# Mutating a minibinder against an invasion associated locus B family protein

The target is an invasion associated locus B family protein from Saccharibacter, or possibly one domain of it.

Target sequence: MMKKVFLLALLGWMVMGPQEGAQAASSLPDGVTSLNETYQDWSLSCHVKDNQTDCSVTQQAYDSKTQQRFFSIKFRPQGDQTHGVALLPFGLDLNHGLTIVTDGLPVGDIYSFTTCLPEGCIVPLDLDEGQFSALEKSQHASLSFMTLSGHVMKLPLSSAGLEKALERAHALTR

Starting binder: SDEEFLKMIDEGAEKALEPRLKAFLDFLEENMEELKLTFEEKLEINRKDYKERREKTPVKKLKEFYNFIHGN

Folding the sequences together gives this model.
Amino acid sequence: MMKKVFLLALLGWMVMGPQEGAQAASSLPDGVTSLNETYQDWSLSCHVKDNQTDCSVTQQAYDSKTQQRFFSIKFRPQGDQTHGVALLPFGLDLNHGLTIVTDGLPVGDIYSFTTCLPEGCIVPLDLDEGQFSALEKSQHASLSFMTLSGHVMKLPLSSAGLEKALERAHALTR
Amino acid sequence: SDEEFLKMIDEGAEKALEPRLKAFLDFLEENMEELKLTFEEKLEINRKDYKERREKTPVKKLKEFYNFIHGN
Repeated sequence: MMKKVFLLALLGWMVMGPQEGAQAASSLPDGVTSLNETYQDWSLSCHVKDNQTDCSVTQQAYDSKTQQRFFSIKFRPQGDQTHGVALLPFGLDLNHGLTIVTDGLPVGDIYSFTTCLPEGCIVPLDLDEGQFSALEKSQHASLSFMTLSGHVMKLPLSSAGLEKALERAHALTR
Repeated sequence: SDEEFLKMIDEGAEKALEPRLKAFLDFLEENMEELKLTFEEKLEINRKDYKERREKTPVKKLKEFYNFIHGN
């Protein structure tokens, strides 16, 4: 192997000034201000602003015909807590509420729809630690709801990658 | 302003509600005749639900939810 390729490596070292700027007060790797990672069925997104790192962990579904987003489930760590929001489609009986089912067992109580936005209807999902553990470790998770047709339906949720995505988000926002 | 924000989400919902309801029903592959409610009756129920909940929700909370789903 020829050591004359070493001249190109020396030029790389002469521009080390820009790389030293990458050690700024960011908790993200290499001092970046935006990070996106995929953990199986969950997407991690982080941003740094004013020396604060905010992360979210999201699962979304789109209609294959129209490419419109039907729903998203988003969790955001804040300190030692994690706040969640489900965005569900129009066409539901909002007074029926939403339940989370993991491996055939309900997690927590019935969650209430609060309001709707142009994108759909909002359900806060502020799970406690035990409820997150049940969801993260589940093999089959779903959201259960009632349509305006009076049909009780289940929206499948994958827990695949959720635990690792949330662990990563907490580590990056500590 | 709060009035401009409320106008924005109301106009957005007026445009979005009907096609999004249709997309959800297509996603479920559901027979719309099961309960004798027509698509138009379901649409009117959804419009009423939107209005009632939006009106009872403080603008601060609406902005928090909006930013939550659009943020990061």

All structures and binding outcomes here are computed, not measured.

## E33V and K61E

The first candidate changes binder loop residue E33 and helix 3 residue K61, neither of which steadily contacts the target. Predicted affinity increases, and this becomes the template. V33 meets the target's H151, while E61 makes no steady contact. A small hydrophobic group could suit the histidine ring, but neither mutation is tested alone.

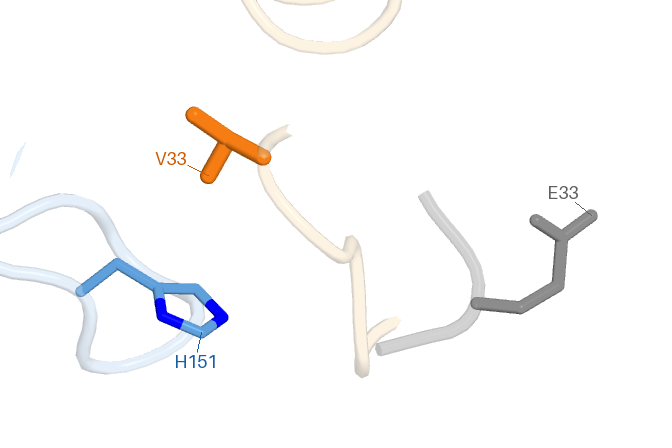
E33V near target H151, with the old binder overlaid on the new pose (old side chain gray, new orange, target residues blue). Here and below, any dashes link polar atoms that lie close in one sampled model; some don't hold up in repeat predictions, and the text doesn't count them.

## N72Q

The binder's last residue, N72, rests against target S45 and H47. Lengthening it leaves predicted affinity about level, so the template stays. Q72 only grazes target R76, suggesting that the original contacts contribute little.

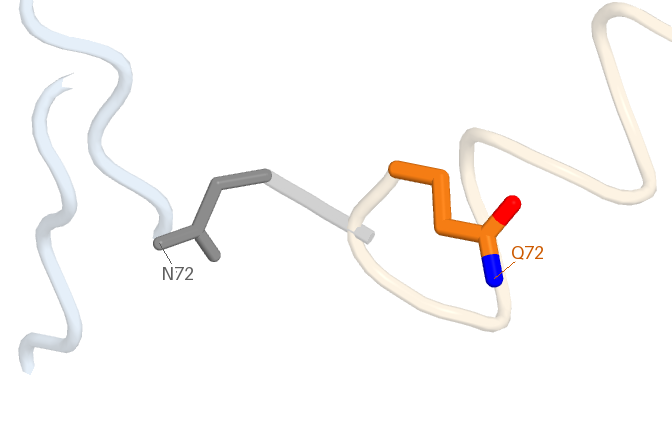
N72Q with the old binder overlaid on the new pose and no target residue close enough to draw.

## F65L

F65, in binder helix 3, touches target V85, T115, I122 and P124. Leucine brings a predicted gain and joins the template. L65 keeps only I122, but binder Y66 now reaches target L117, and binder M32 reaches H151. The smaller side chain may let the binder settle more comfortably.

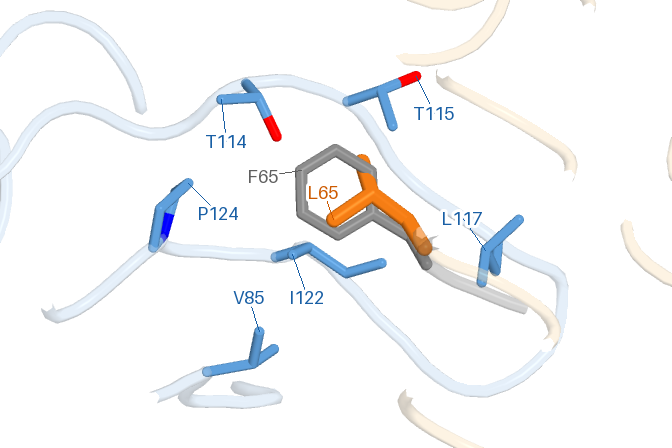
F65L with target V85, T114, T115, L117, I122 and P124.

## F24L

The same swap in binder helix 1 replaces a ring lying against target P89, G91 and L92. Predicted affinity decreases sharply, and F24 stays. L24 retains those partners and adds target F70, but binder L21 loses target F90. A broad, flat ring probably covers this loop better than leucine can.

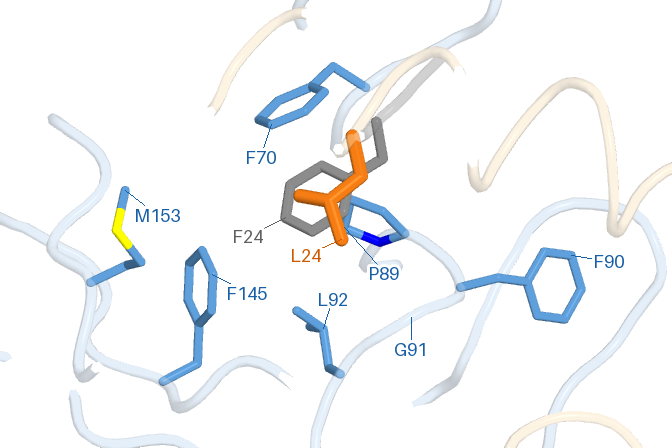
F24L with target F70, P89, F90, G91, L92, F145 and M153.

## M32I

Binder loop residue M32 lies against target H151 and M153. Isoleucine produces a large predicted loss and is dropped. I32 touches only M153, perhaps because a shorter, branched side chain cannot span both.

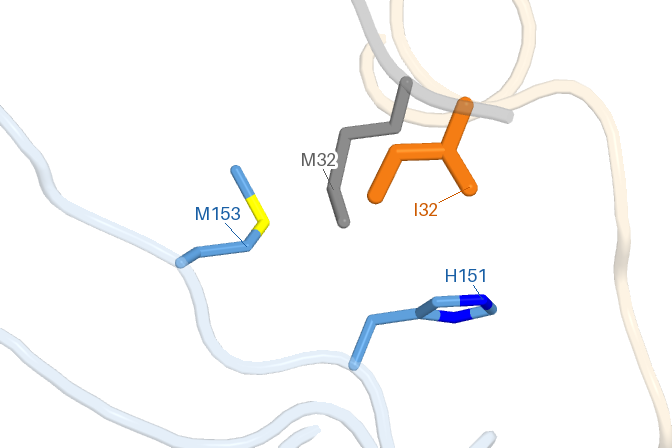
M32I with target H151 and M153.

## L65I

This candidate replaces binder L65, which contacts target I122, with its isomer. Predicted affinity decreases steeply, so leucine remains. I65 still meets I122, and the contacts offer no explanation. Isoleucine branches right beside the backbone, at the beta carbon, which may fit this helical position poorly.

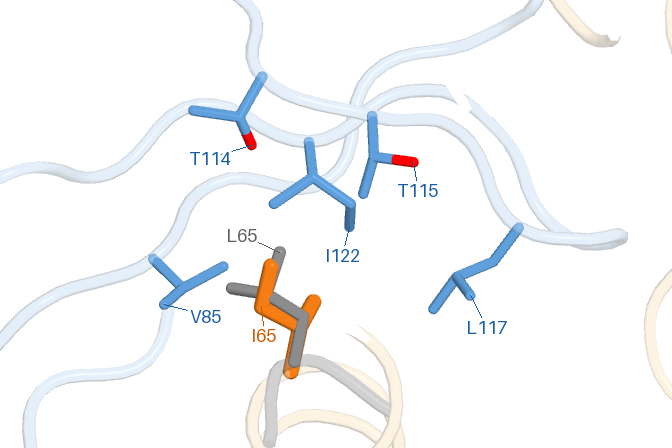
L65I with target V85, T114, T115, L117 and I122.

## K36Q and I45R

Binder loop residue K36 leans on target S149 and hydrogen-bonds to it through its own backbone, while I45 in helix 2 touches target L148. Together the mutations give a large predicted loss, and neither is kept. Q36 loses the bond and hardly reaches S149. R45 still meets L148, but puts a charge beside a hydrophobic group. Either could be responsible.

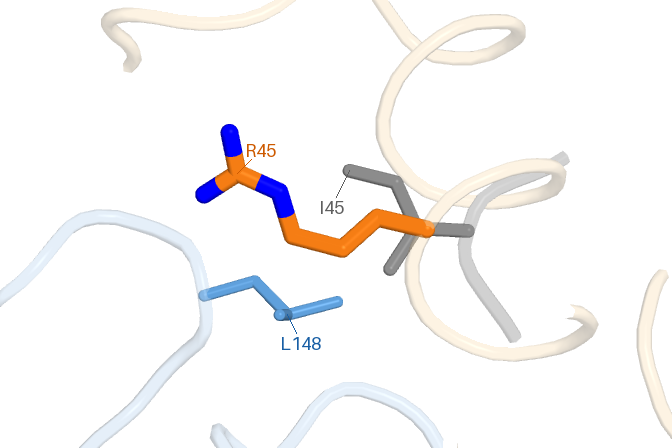
I45R with target L148.

## L17A

L17, in binder helix 1, contacts target F90. Predicted affinity is essentially unchanged with alanine, and the template keeps leucine. A17 still touches F90, and binder Y50 now does too, which may make up for the lost bulk.

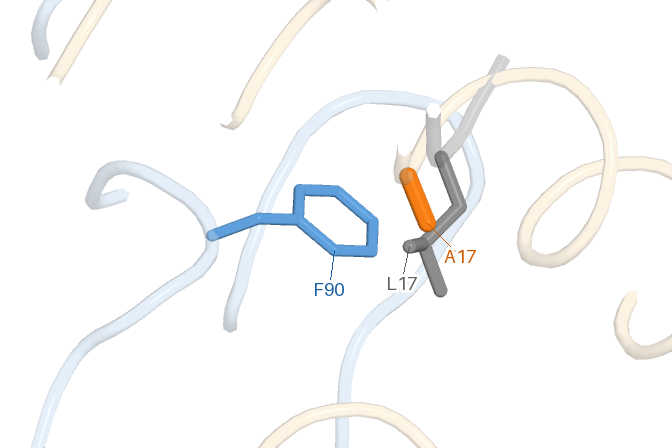
L17A with target F90.

## R53Y and F68S

In binder helix 2, R53 touches target L94 and hydrogen-bonds to N95 and the F113 backbone. In helix 3, F68 lies across target K74, R76, H83, G84 and V85. The result is a heavy predicted loss, leaving the template as it is.

Y53 contacts L94 and F113 through C116, but lacks arginine's hydrogen bonds. S68 gives up the ring's contacts and bonds to K74 through its own backbone. Both changes plausibly hurt, though their shares are unknown.

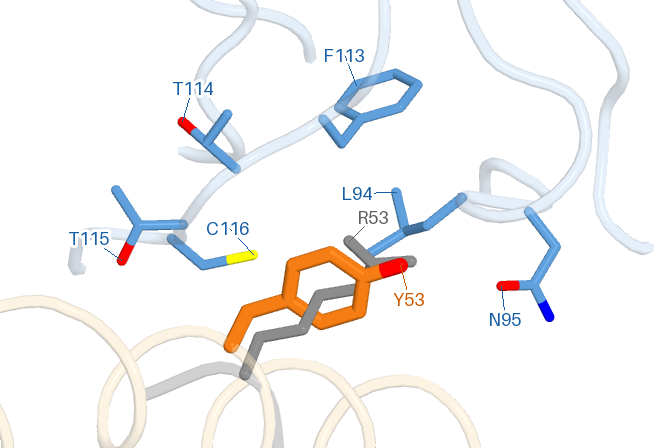
R53Y with target L94, N95, F113, T114, T115 and C116.

## E61V

Binder E61 only brushes target T114 in the template. With valine, predicted affinity decreases greatly, so glutamate stays. V61 has no steady target contact, and the interface hardly explains the result. Valine's weaker helix preference or the missing charge might matter.

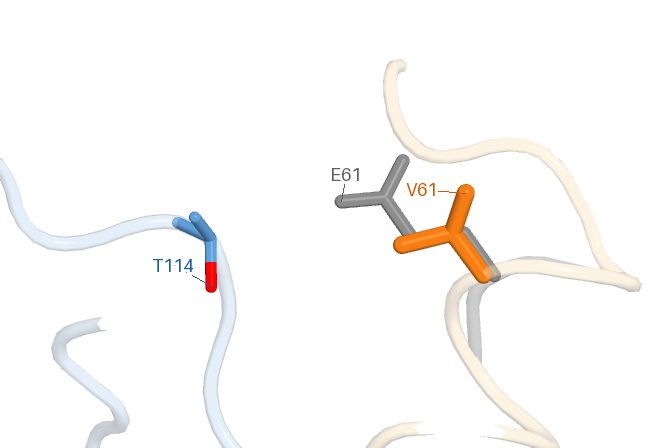
E61V with target T114.

## K36R

This mutation keeps the charge of binder K36, the residue that touches and bonds to target S149. A large predicted loss follows, and it is discarded. R36 still contacts S149, but the backbone hydrogen bond disappears, as it does with glutamine. Lysine may best support the loop shape that this bond requires.

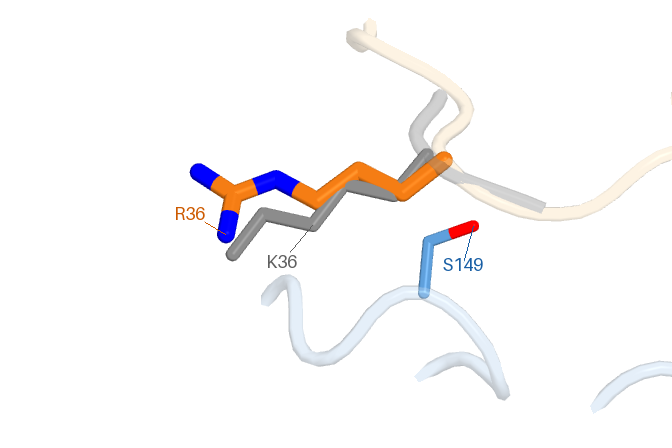
K36R with target S149.

## R20L

R20, in binder helix 1, lies against target F90 and E119 and hydrogen-bonds to the P118 backbone. Predicted affinity decreases strongly, and arginine is retained. L20 keeps only F90. It can neither donate that bond nor complement the negative E119, which likely accounts for the drop.

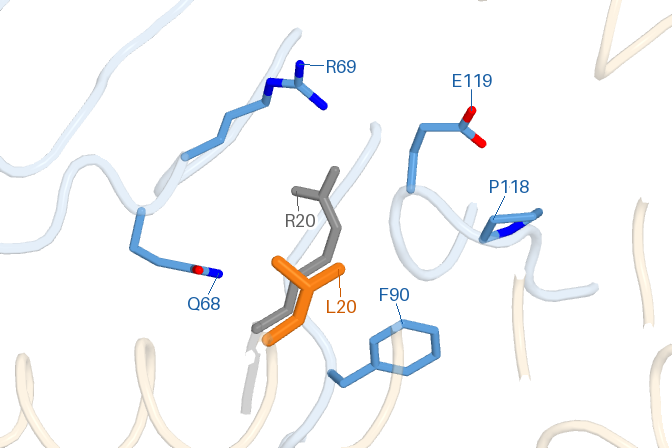
R20L with target Q68, R69, F90, P118 and E119.

## I45T

Here binder I45, the partner of target L148, changes alone. Threonine causes a large predicted loss and is not adopted. T45 still reaches L148, but is smaller and more polar. As with arginine, the likely problem is a poorer hydrophobic match.

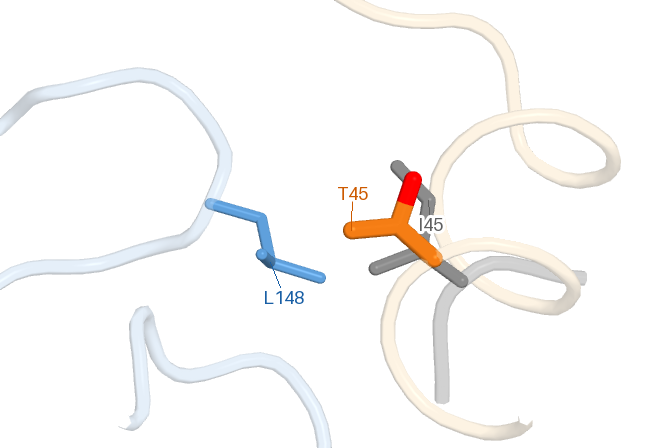
I45T with target L148.

## R53N

Binder R53, which touches target L94 and bonds to N95 and F113, becomes a shorter polar residue. Predicted affinity decreases by a wide margin, so R53 stays. N53 loses those partners, instead touching target T115 and bonding to it through its own backbone. Both replacements tried here lose the original bonds, suggesting that arginine's reach and donor groups matter.

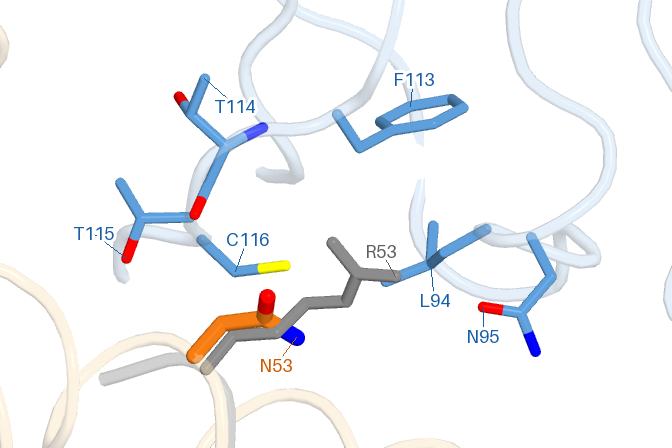
R53N with target L94, N95, F113, T114, T115 and C116.

## L17Y and T57Y

Tyrosines replace binder L17, which touches target F90, and loop residue T57, which touches target T115. The pair yields a large predicted loss and is set aside. Y17 keeps F90 and Y57 adds target T114, but binder L62 loses T115. Either ring might crowd the interface.

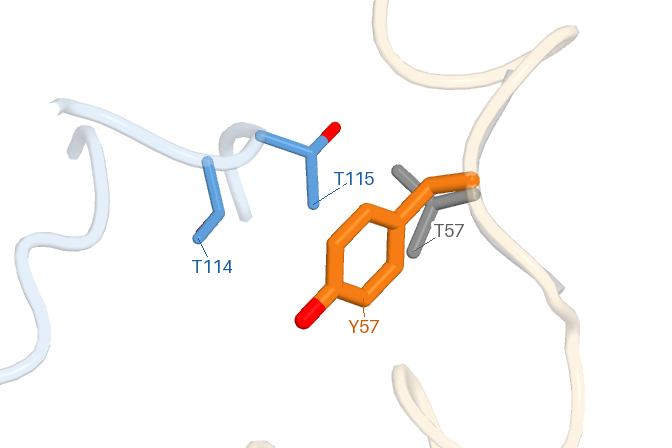
T57Y with target T114 and T115.

## K42N

K42, in binder helix 2, rests against target L148. Asparagine gives a large predicted gain, making this candidate the template. N42 scarcely reaches L148. Elsewhere, binder A23 meets target Q68, binder T57 hydrogen-bonds to T115, and V33 replaces M32 against H151.

These shifts also occur in losing candidates, so they do not explain the gain. Removing a long, charged side chain beside L148 may ease the fit.

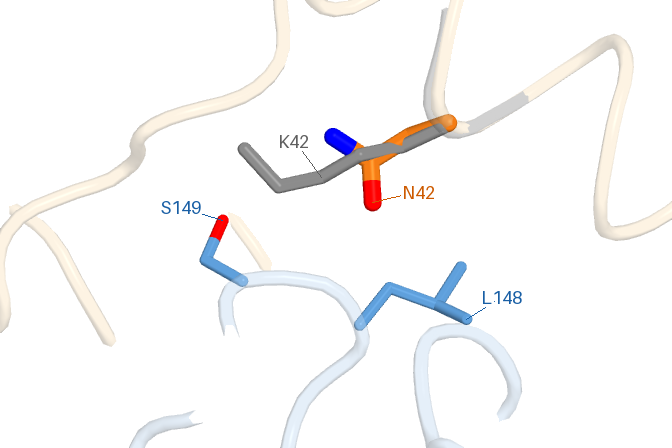
K42N with target L148 and S149.

## A13E and L65V

Binder A13, in helix 1, touches target P118, and L65 touches target I122. Predicted affinity decreases, and the template is unchanged. E13 has little contact with P118, while V65 keeps I122. Glutamate may be too large and polar for the proline ring, and valine shares isoleucine's beta branching, but the effects cannot be separated.

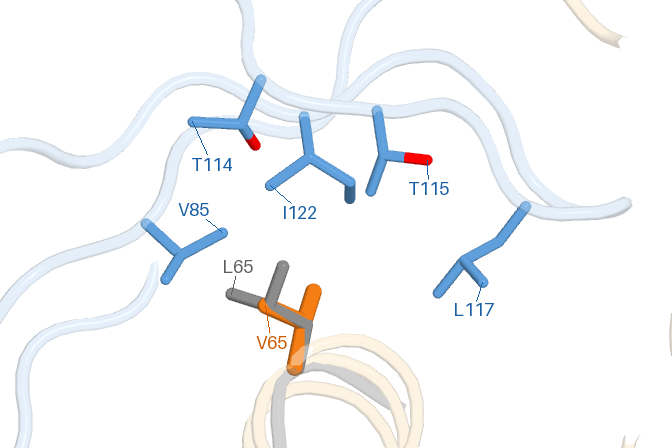
L65V with target V85, T114, T115, L117 and I122.

## The final design

The best design is the K42N candidate, which also carries E33V, K61E and F65L. It shows a large predicted gain over the start, with a confidently modelled interface.

Final binder: SDEEFLKMIDEGAEKALEPRLKAFLDFLEENMVELKLTFEENLEINRKDYKERREKTPVKELKELYNFIHGN

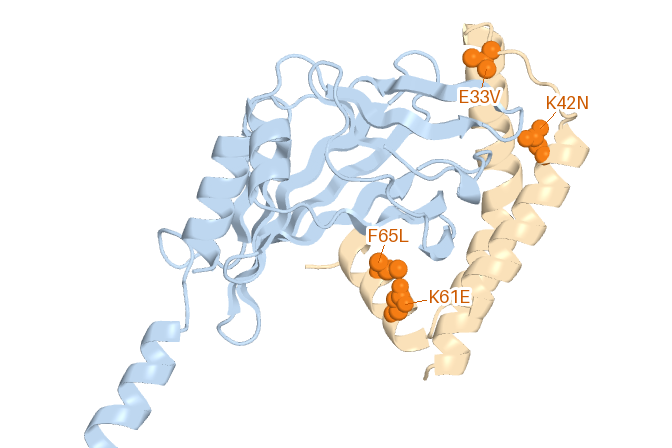
The final complex, with the target pale blue, the binder pale orange and side chains that differ from the start as orange spheres.

## What this target wants from a binder

The predictions favor hydrophobic side chains of particular shapes: binder F24 on the target's P89–L92 loop, I45 against L148, L65 against I122, and methionine over isoleucine at 32, near H151 and M153. Binder F68 on the target's strands and a small A13 against P118 also look useful, although each is changed only in a pair.

They also favor long, basic side chains at the binder's hydrogen-bonding positions: R20 at the target's P118 backbone and E119, R53 at N95 and the F113 backbone, and K36, whose backbone bonds to S149. At the margins, asparagine is preferred to lysine at binder position 42, and V33 with E61 is favored as a pair. Binder positions 17 and 72 tolerate alanine and glutamine, respectively.

The modelled results argue against beta-branched residues at binder positions 61 and 65, polar ones at 45, and replacing either of those arginines. Even conservative swaps such as K36R and L65I can be costly, and touching more target residues is no guarantee of higher predicted affinity.